# A minibinder against a TerB family tellurite resistance protein

The starting design was a 66-residue minibinder that laid its first helix across a mostly helical surface of a TerB family tellurite resistance protein from Bacteroidota. Every structure and binding effect described here was predicted by computation, not measured.

Target: METAKNHALISDLIVLAKADDKIMASEYDFILRIATRMNVSQEEVDRLIEDPLPSLPIVSEIERITHFHKLILLMNVDWEAHQKEVEVVRNFGLKLGIRPGAIDQILLRTQQYENRVIPAEELIQIFQTYYN

Starting binder: SIDYRFDRAFAAINFYEAVVRAFQQKEANIRSGMDPEEAEREYRARVRELFAEYQRRLQEIWEASQ

Predicted complex (target, then binder):
């Protein structure tokens, strides 16, 4: 299992969960449930809350797109009543270095699928469309 | 349940990562001189295998939730 990617994903969830400078108790529990499945200890989660990773490791464009889609999937598991505003999520995609057109298609297509899961070949197709 | 939804989300995440790796391997093989049609056939075969694994994982998750 890719430990660095798991830590980056948890760190980004923490950044998205923060309102200003603190995480609500319900959001903390949500992050711990994710961390357990990724073999990230509660101690490490607490460390990441105090000192988030400064940046996502530089990887290919398709991996950045996949990382963004994973964040959306996880946020929608228990988050339907507490969805982040679209602009907040969109701005985070921009911060990851994803082209606006690809972000918009990912956000649109997750809404079209009941389980929020974009078929893998469609995700690759989005990449190929906006990174040619 | 929320655990059921998390388990399904992680099954999808694992499938996506594996498909992306298979796609990247195809591109690397073509850059290294492999016949693009052969590389495409290998990629499609790998994706079919990964999808079957993903479907089995979803079935396991559903059975555990009963």
């Amino acid at each position: 299992m890719e430990t660095a990617k798991n830590h980056a994903l948890i760190s980004d969830l923490i950044v998205l969960a923060k309102a200003d400078d603190k995480i609500m108790a319900s959001e903390y529990d949500f992050i711990l449930r994710i961390a357990t499945r990724m073999n990230v200890s509660q101690e490490e989660v607490d460390r990441l809350i105090e000192d988030p990773l400064p940046s996502l490791p530089i990887v290919s464009e398709i991996e950045r797109i996949t990382h963004f889609h994973k964040l959306i999937l996880l946020m929608n598991v228990d988050w339907e009543a507490h969805q982040k505003e679209v602009e907040v999520v969109r701005n985070f995609g921009l911060k990851l270095g994803i082209r606006p057109g690809a972000i918009d298609q990912i956000l649109l297509r997750t809404q079209q699928y009941e389980n929020r899961v974009i078929p893998a070949e469609e995700l690759i197709q989005i990449f190929q469309t906006y990174y040619n | 349940s929320i655990d059921y939804r998390f388990d399904r989300a992680f099954a999808a995440i694992n499938f996506y990562e594996a498909v992306v790796r298979a796609f990247q391997q195809k591109e690397a093989n073509i850059r290294s001189g492999m016949d693009p049609e052969e590389a495409e056939r290998e990629y499609r075969a790998r994706v079919r295998e990964l999808f079957a694994e993903y479907q089995r994982r979803l079935q396991e998750i559903w059975e555990a939730s009963q």

At the beginning of the helix, binder Asp3 and Asp7 faced target arginines, while binder Phe6 and Phe10 lay against a patch around target Ile34. Midway along, binder Ile13 and Glu17 met target Lys70. Farther on, binder Phe23 rested on target Ile124, Phe127 and Gln128. Each mutant was built from and compared with the parent sequence, meaning the best design at that point.

## The target's arginines and the neighboring hydrophobic patch

D7W replaced binder Asp7, which formed a salt bridge with target Arg37. Adding this edit to the binder was predicted to make binding far weaker. No reliable bound arrangement emerged, so the cause was uncertain, though a bulky neutral ring could not have kept the charge pair.

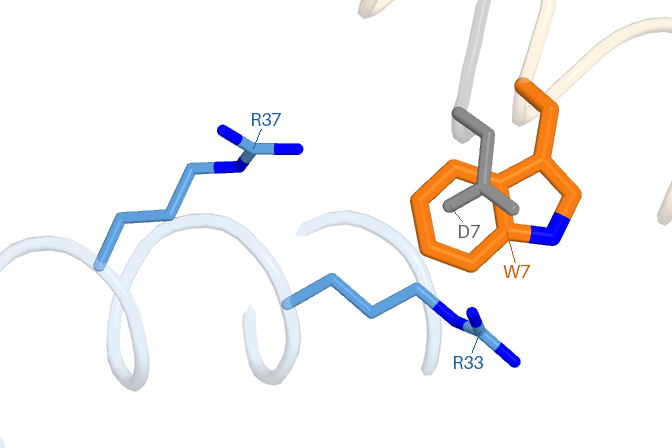
D7W near target Arg33 and Arg37, with the old side chain in gray, the new one in orange and target residues in blue. Each close-up shows one of several predicted models, with close polar atoms joined by dashes; the text counts only contacts that most of the models share.

F6L changed binder Phe6, which lay against target Phe30, Arg33, Ile34, Arg37 and Val77. With F6L, the modelled association seemed to improve, and this mutant became the parent sequence. Leucine kept the same partners, and binder Ile2 gained contact with target Phe30. The smaller aliphatic side chain probably fitted this patch more comfortably than a ring.

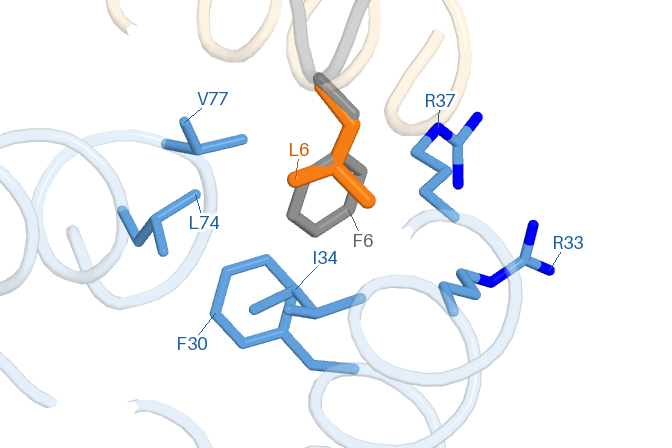
F6L among target Phe30, Arg33, Ile34, Arg37, Leu74 and Val77.

F10P put proline in place of binder Phe10, which touched target Ile34, Arg37, Met38 and Leu74. Once it was introduced, the predicted interaction weakened sharply, and the binder could not be placed with confidence. Proline lacks the backbone hydrogen bond donor that a helix uses, so it may have distorted the helix as well as removing hydrophobic surface.

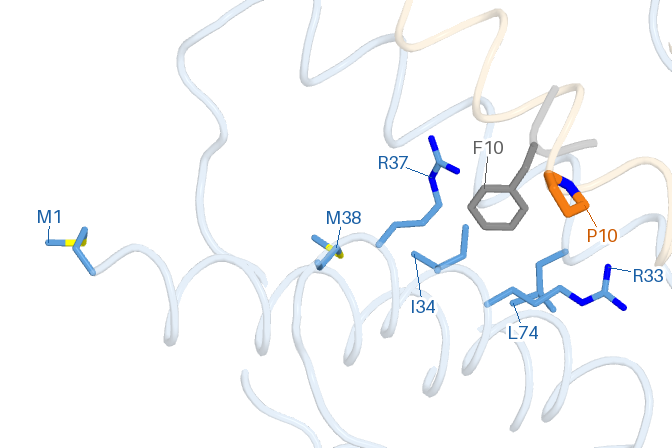
F10P near target Ile34, Arg37, Met38 and Leu74.

D3E lengthened binder Asp3, which made salt bridges to target Arg33 and Arg37. Computed binding by this mutant resembled that of the parent sequence, and the edit was not kept. Glutamate preserved the bridges and added packing against target Arg33, apparently to little effect.

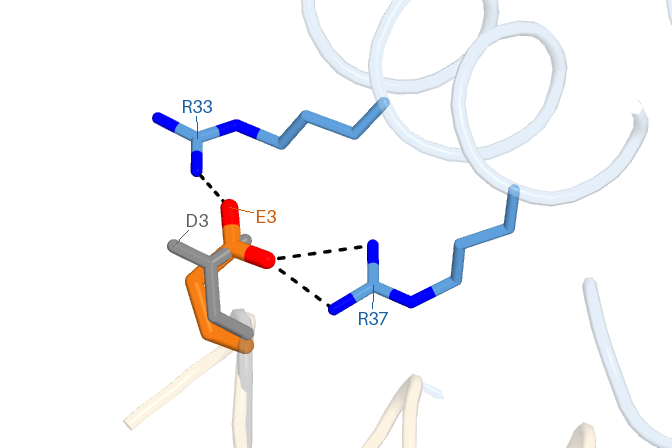
D3E beside target Arg33 and Arg37.

D3L swapped the same arginine-paired aspartate for a hydrophobic residue. After this edit, the modelled complex stayed about as stable as before, and Asp3 was retained. Leucine lost the bridges but leaned on target Arg33, which binder Ile2 no longer touched, while binder Glu17 gained a salt bridge to target Lys5. Either the charge at position 3 mattered little or the new contacts made up for it.

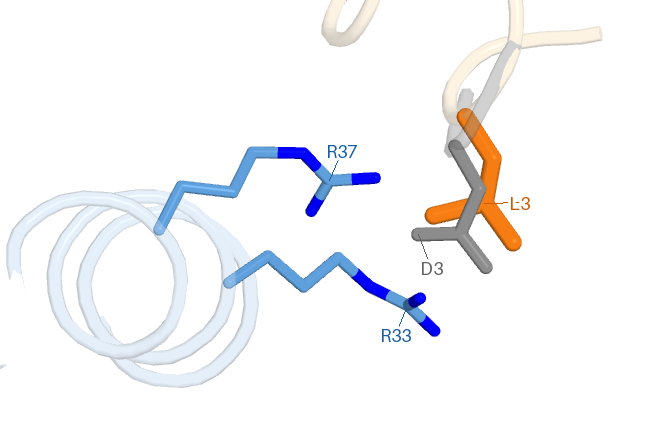
D3L beside target Arg33 and Arg37.

## The surface from target Ala120 to Ile62

Y16R replaced binder Tyr16, which in the parent sequence rested on target Ala120 and Leu123. Adding Y16R was expected to make binding little different, and it was not carried forward. Arginine touched target Val117 and Ala120 and hydrogen bonded to the backbone of target Ile118, while binder Ile13 reached target Leu73. These contacts may have offset the loss of the ring.

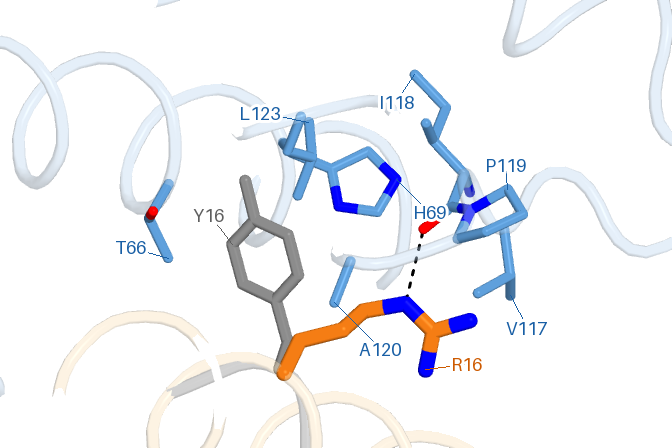
Y16R near target Val117, Ile118, Ala120 and Leu123.

Q24H altered binder Gln24, which only grazed target Ser60 and Ile62. With histidine there, the predicted association seemed to hold, and the parent sequence stood. The ring merely brushed those residues and target Glu63, consistent with a peripheral position. Binder Val20 gained contact with target Thr66, while binder Phe23 lost target Gln128.

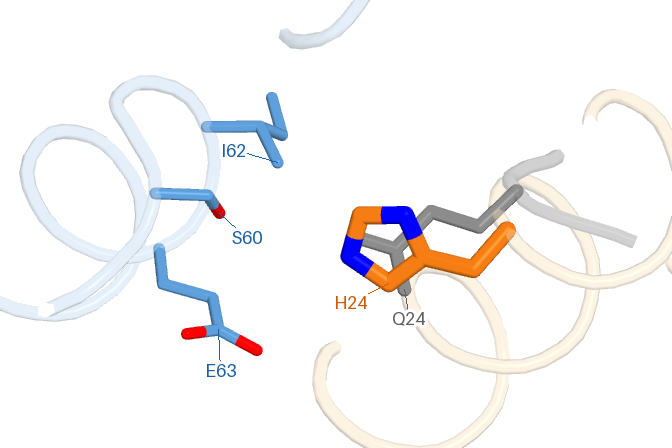
Q24H near target Ser60, Ile62 and Glu63.

Q24K placed a positive charge at the same lightly engaged position. Once it was introduced, the computed interaction persisted essentially unaltered, so Gln24 remained. Lysine lay against target Glu63 and formed a salt bridge with it. At the edge of an interface, competition from water may leave such a pair little net value.

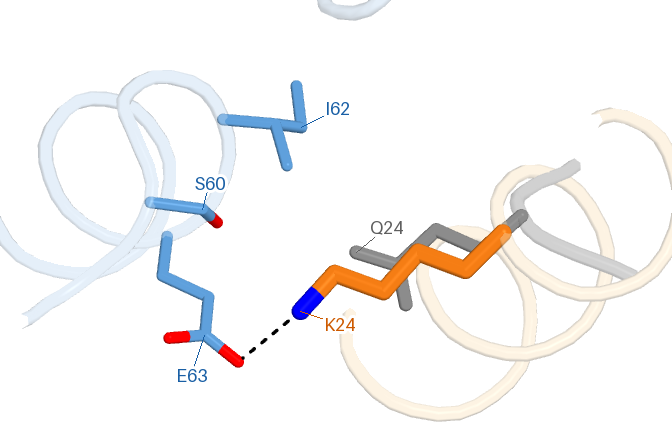
Q24K near target Ser60, Ile62 and Glu63.

V20T exchanged a methyl group for a hydroxyl in binder Val20, which touched target Ile62. Predicted binding by the mutant was close to that of the parent sequence, which was kept. Threonine held that contact and hydrogen bonded to target Thr66, and binder Gln24 settled against target Ile62. The new bond perhaps only repaid the cost of taking the hydroxyl out of water.

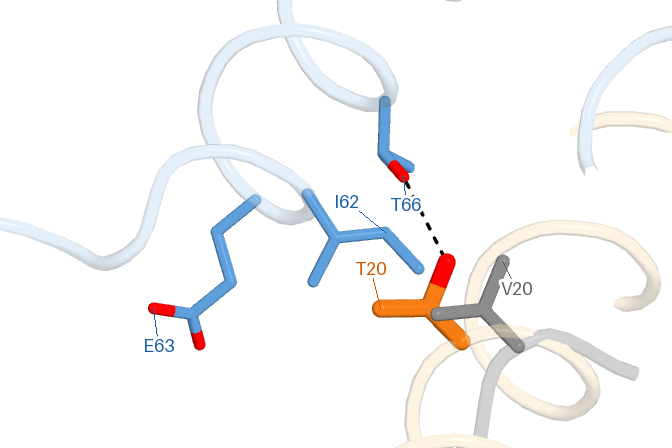
V20T near target Ile62, Glu63 and Thr66.

## Around target Val77

A9Q enlarged binder Ala9, which made only glancing contact with target Leu74 and Val77. Owing to this edit, the modelled complex weakened. Glutamine pressed against target Leu73 and Val77 and hydrogen bonded to the Leu73 backbone, but the binder shifted. Among other changes, binder Ile2 left target Phe30, Arg33 and Asp78 for Ser26. There was probably too little room for glutamine in the original arrangement.

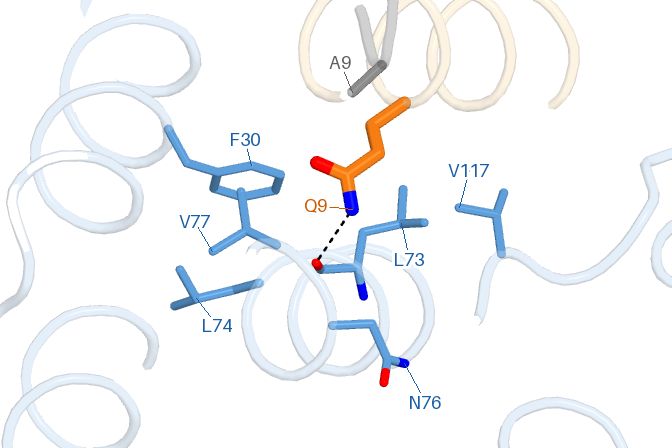
A9Q near target Leu73, Leu74, Asn76 and Val77.

L6Y put a ring back at binder position 6, where leucine contacted target Phe30, Arg33, Ile34, Arg37 and Val77. Adding L6Y was predicted to make binding weaker. Tyrosine reached the same residues, but binder Ile2 lost target Phe30 and Arg33, and new contacts farther along the helix did not appear to compensate. As with phenylalanine, the ring may have kept Ile2 from settling.

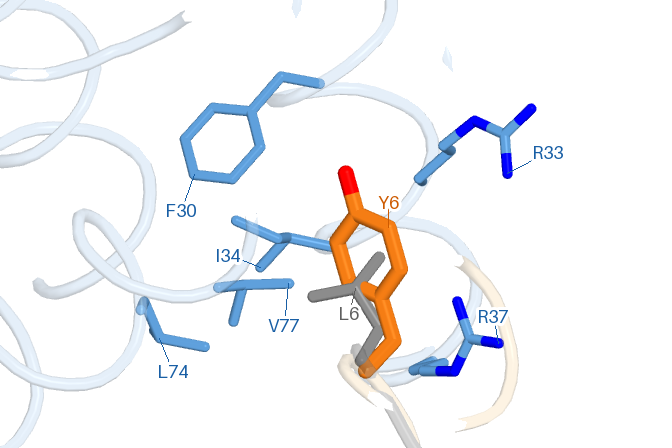
L6Y among target Phe30, Arg33, Ile34, Arg37, Leu74 and Val77.

## Around target Thr66

Y16L substituted leucine for binder Tyr16, the ring lying on target Ala120 and Leu123. With Y16L, the computed association seemed to improve, and F6L+Y16L became the parent sequence. Leucine kept those partners and added target Thr66, while binder Ile13 met target Leu73 and binder Gln24 met target Ile62. A compact hydrophobic side chain likely let this stretch of helix sit more snugly.

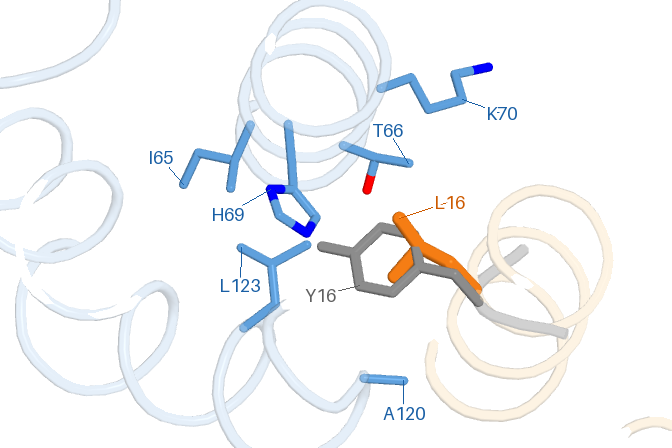
Y16L near target Thr66, His69, Ala120 and Leu123.

V20T was then made in the new parent sequence, where binder Val20 still touched target Ile62. Once it was introduced, the predicted interaction persisted much as it was, and valine stayed. Threonine again hydrogen bonded to target Thr66. Binder Leu16 gained target His69 but lost Ala120 and Leu123, and binder Ala12 lost target Val117, which suggested a roughly even exchange.

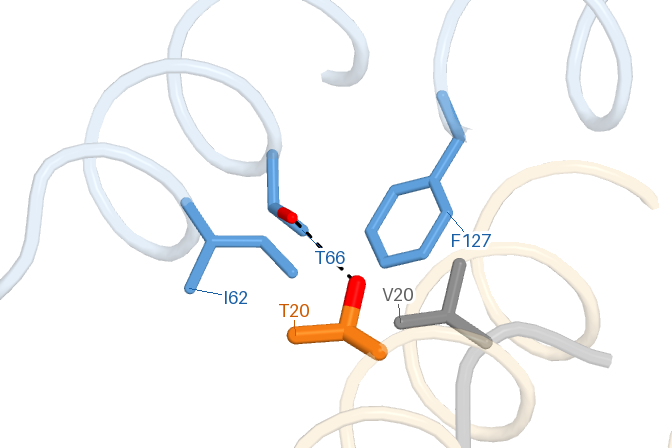
V20T near target Ile62, Thr66 and Phe127.

## The two ends of the binding helix

D7K reversed the charge of binder Asp7, the salt bridge partner of target Arg37. Modelled binding by this mutant trailed far behind that of the parent sequence. Lysine found no lasting partner, the binder shifted, and binder Asp3 lost its backbone hydrogen bond to target Arg37. Together with D7W, this pointed to the lost charge pair, perhaps made worse here by repulsion.

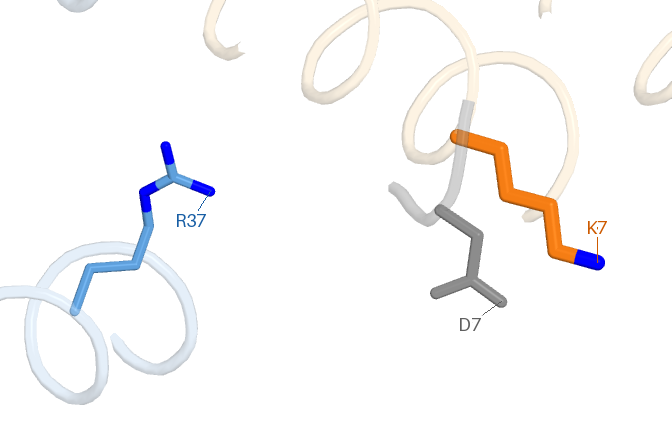
D7K beside target Arg37.

F23Y added a hydroxyl to binder Phe23, which sat on target Ile124, Phe127 and Gln128. After the edit, the complex was predicted to stay about as stable as before, and phenylalanine was retained. Tyrosine kept the packing and hydrogen bonded to target Gln128, while binder Ala12 lost target Val117. The ring common to both residues probably did most of the work.

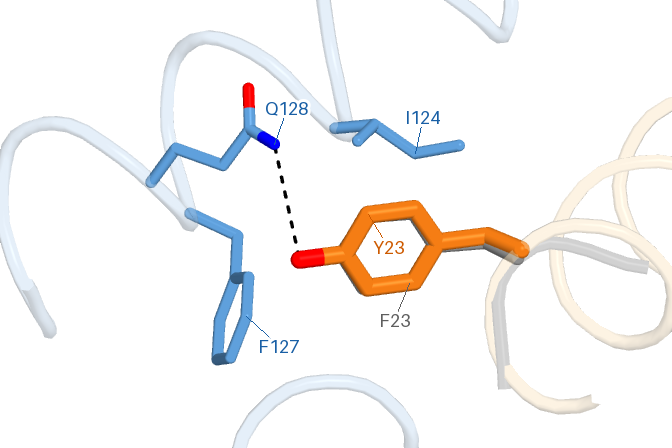
F23Y against target Ile124, Phe127 and Gln128.

L6W brought the largest side chain to binder position 6, where leucine nestled among target Phe30, Arg33, Ile34, Arg37 and Val77. Adding it was expected to make binding much weaker. The binder moved, and tryptophan touched target Ser26 and Asp29 in place of Phe30, Ile34 and Arg37. Binder Ile2 and Asp3 also lost contacts. The indole was probably too large for a site where leucine had already outranked smaller rings.

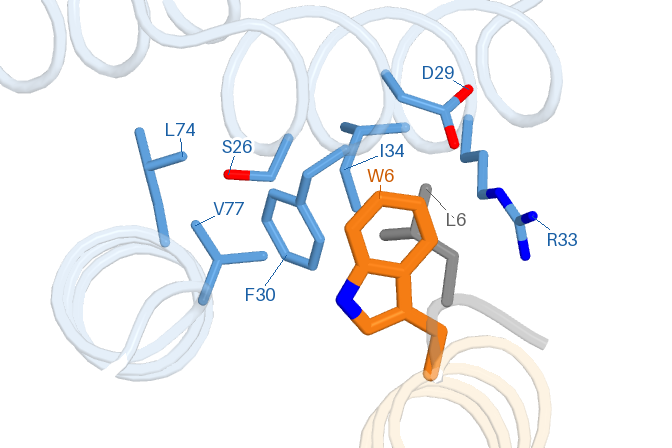
L6W near target Ser26, Asp29, Phe30, Arg33, Ile34 and Val77.

## Positions facing target Ala120 and Arg37

F15N replaced binder Phe15, which only skimmed target Ala120. With F15N, the modelled association seemed to improve, making F6L+Y16L+F15N the parent sequence. Asparagine was just as loosely engaged, and binder Leu16 gained target His69. The contacts did not clearly explain the improvement, though a polar residue may suit a position with so little to cover.

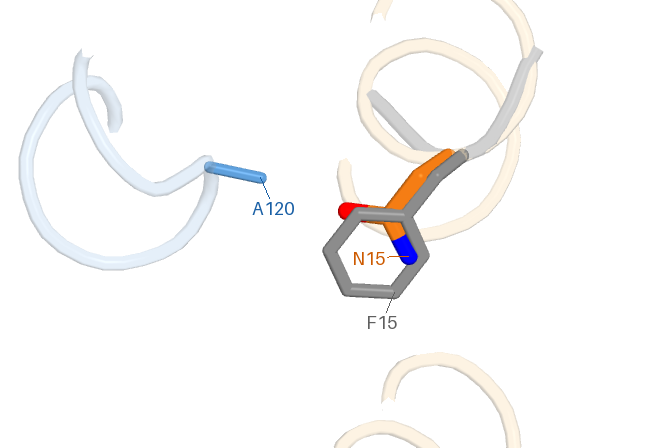
F15N beside target Ala120.

D7E lengthened binder Asp7, still paired with target Arg37. Once it was introduced, the computed interaction persisted with little change, and aspartate was kept. Glutamate maintained the salt bridge and lay along the arginine, although binder Asp3 lost its backbone hydrogen bond and binder Leu6 lost target Phe30. Charge seemed to matter more here than length.

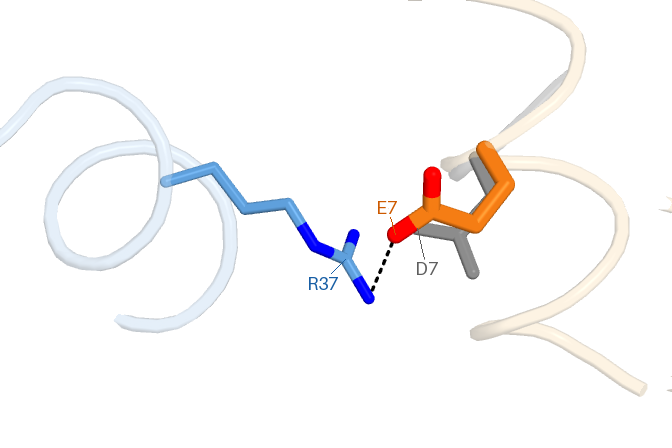
D7E beside target Arg37.

L16K replaced binder Leu16, by then in contact with target Thr66, His69, Ala120 and Leu123. Owing to this edit, the predicted complex weakened greatly, and no dependable placement of the binder was found. Lysine may have been costly to bury near target Lys70. Charge alone was an incomplete explanation, since arginine had matched tyrosine in an earlier parent sequence, perhaps helped by its hydrogen bond to the target backbone.

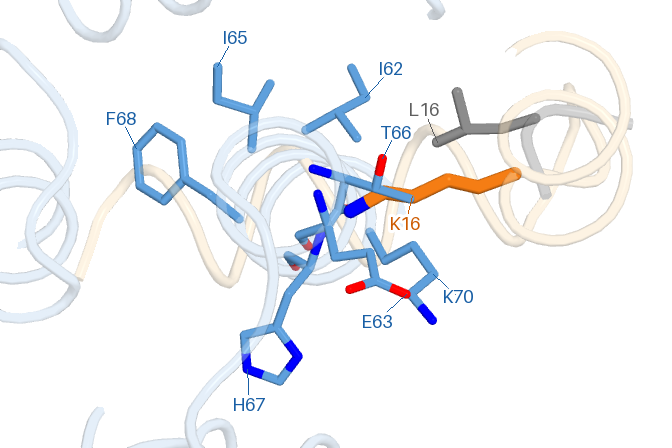
L16K laid onto the pose of the parent sequence, near target Thr66, His67, Phe68 and Lys70.

## The whole interface

The best design of the series was F6L+Y16L+F15N. Its predicted binding ranked far above that of the start, and its interface was modelled with confidence.

Final binder: SIDYRLDRAFAAINNLEAVVRAFQQKEANIRSGMDPEEAEREYRARVRELFAEYQRRLQEIWEASQ

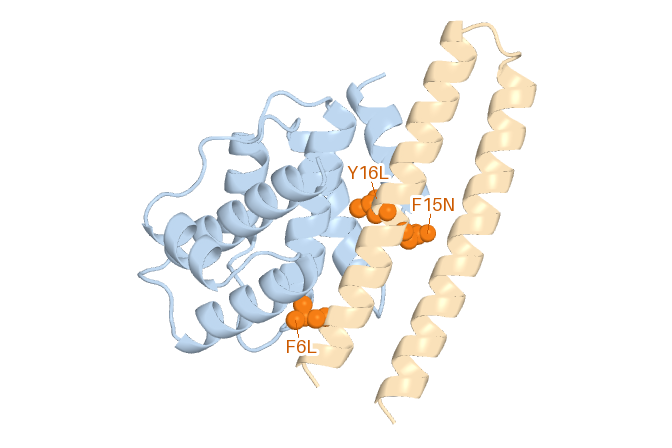
The final complex, with the target in pale blue, the binder in pale orange and side chains that differ from the start as orange spheres.

The predictions favored a helix with a hydrophobic face built on binder positions 6, 10, 13, 16 and 23. Leucine outranked every aromatic residue tried at 6 and was also the best residue tried at 16. Phenylalanine and tyrosine served equally at 23. Phe10 was compared only with proline, and Ile13 and Glu17 were never edited, so their roles rested mainly on modelled contacts.

The predictions also favored an acid at binder position 7 to meet target Arg37, alanine over glutamine at 9, and asparagine over phenylalanine at 15. Positions 3, 20 and 24 tolerated the edits tried, with no evident reward for an added hydrogen bond or salt bridge. They disfavored rings at 6, loss of the negative charge at 7, proline at 10 and lysine at 16.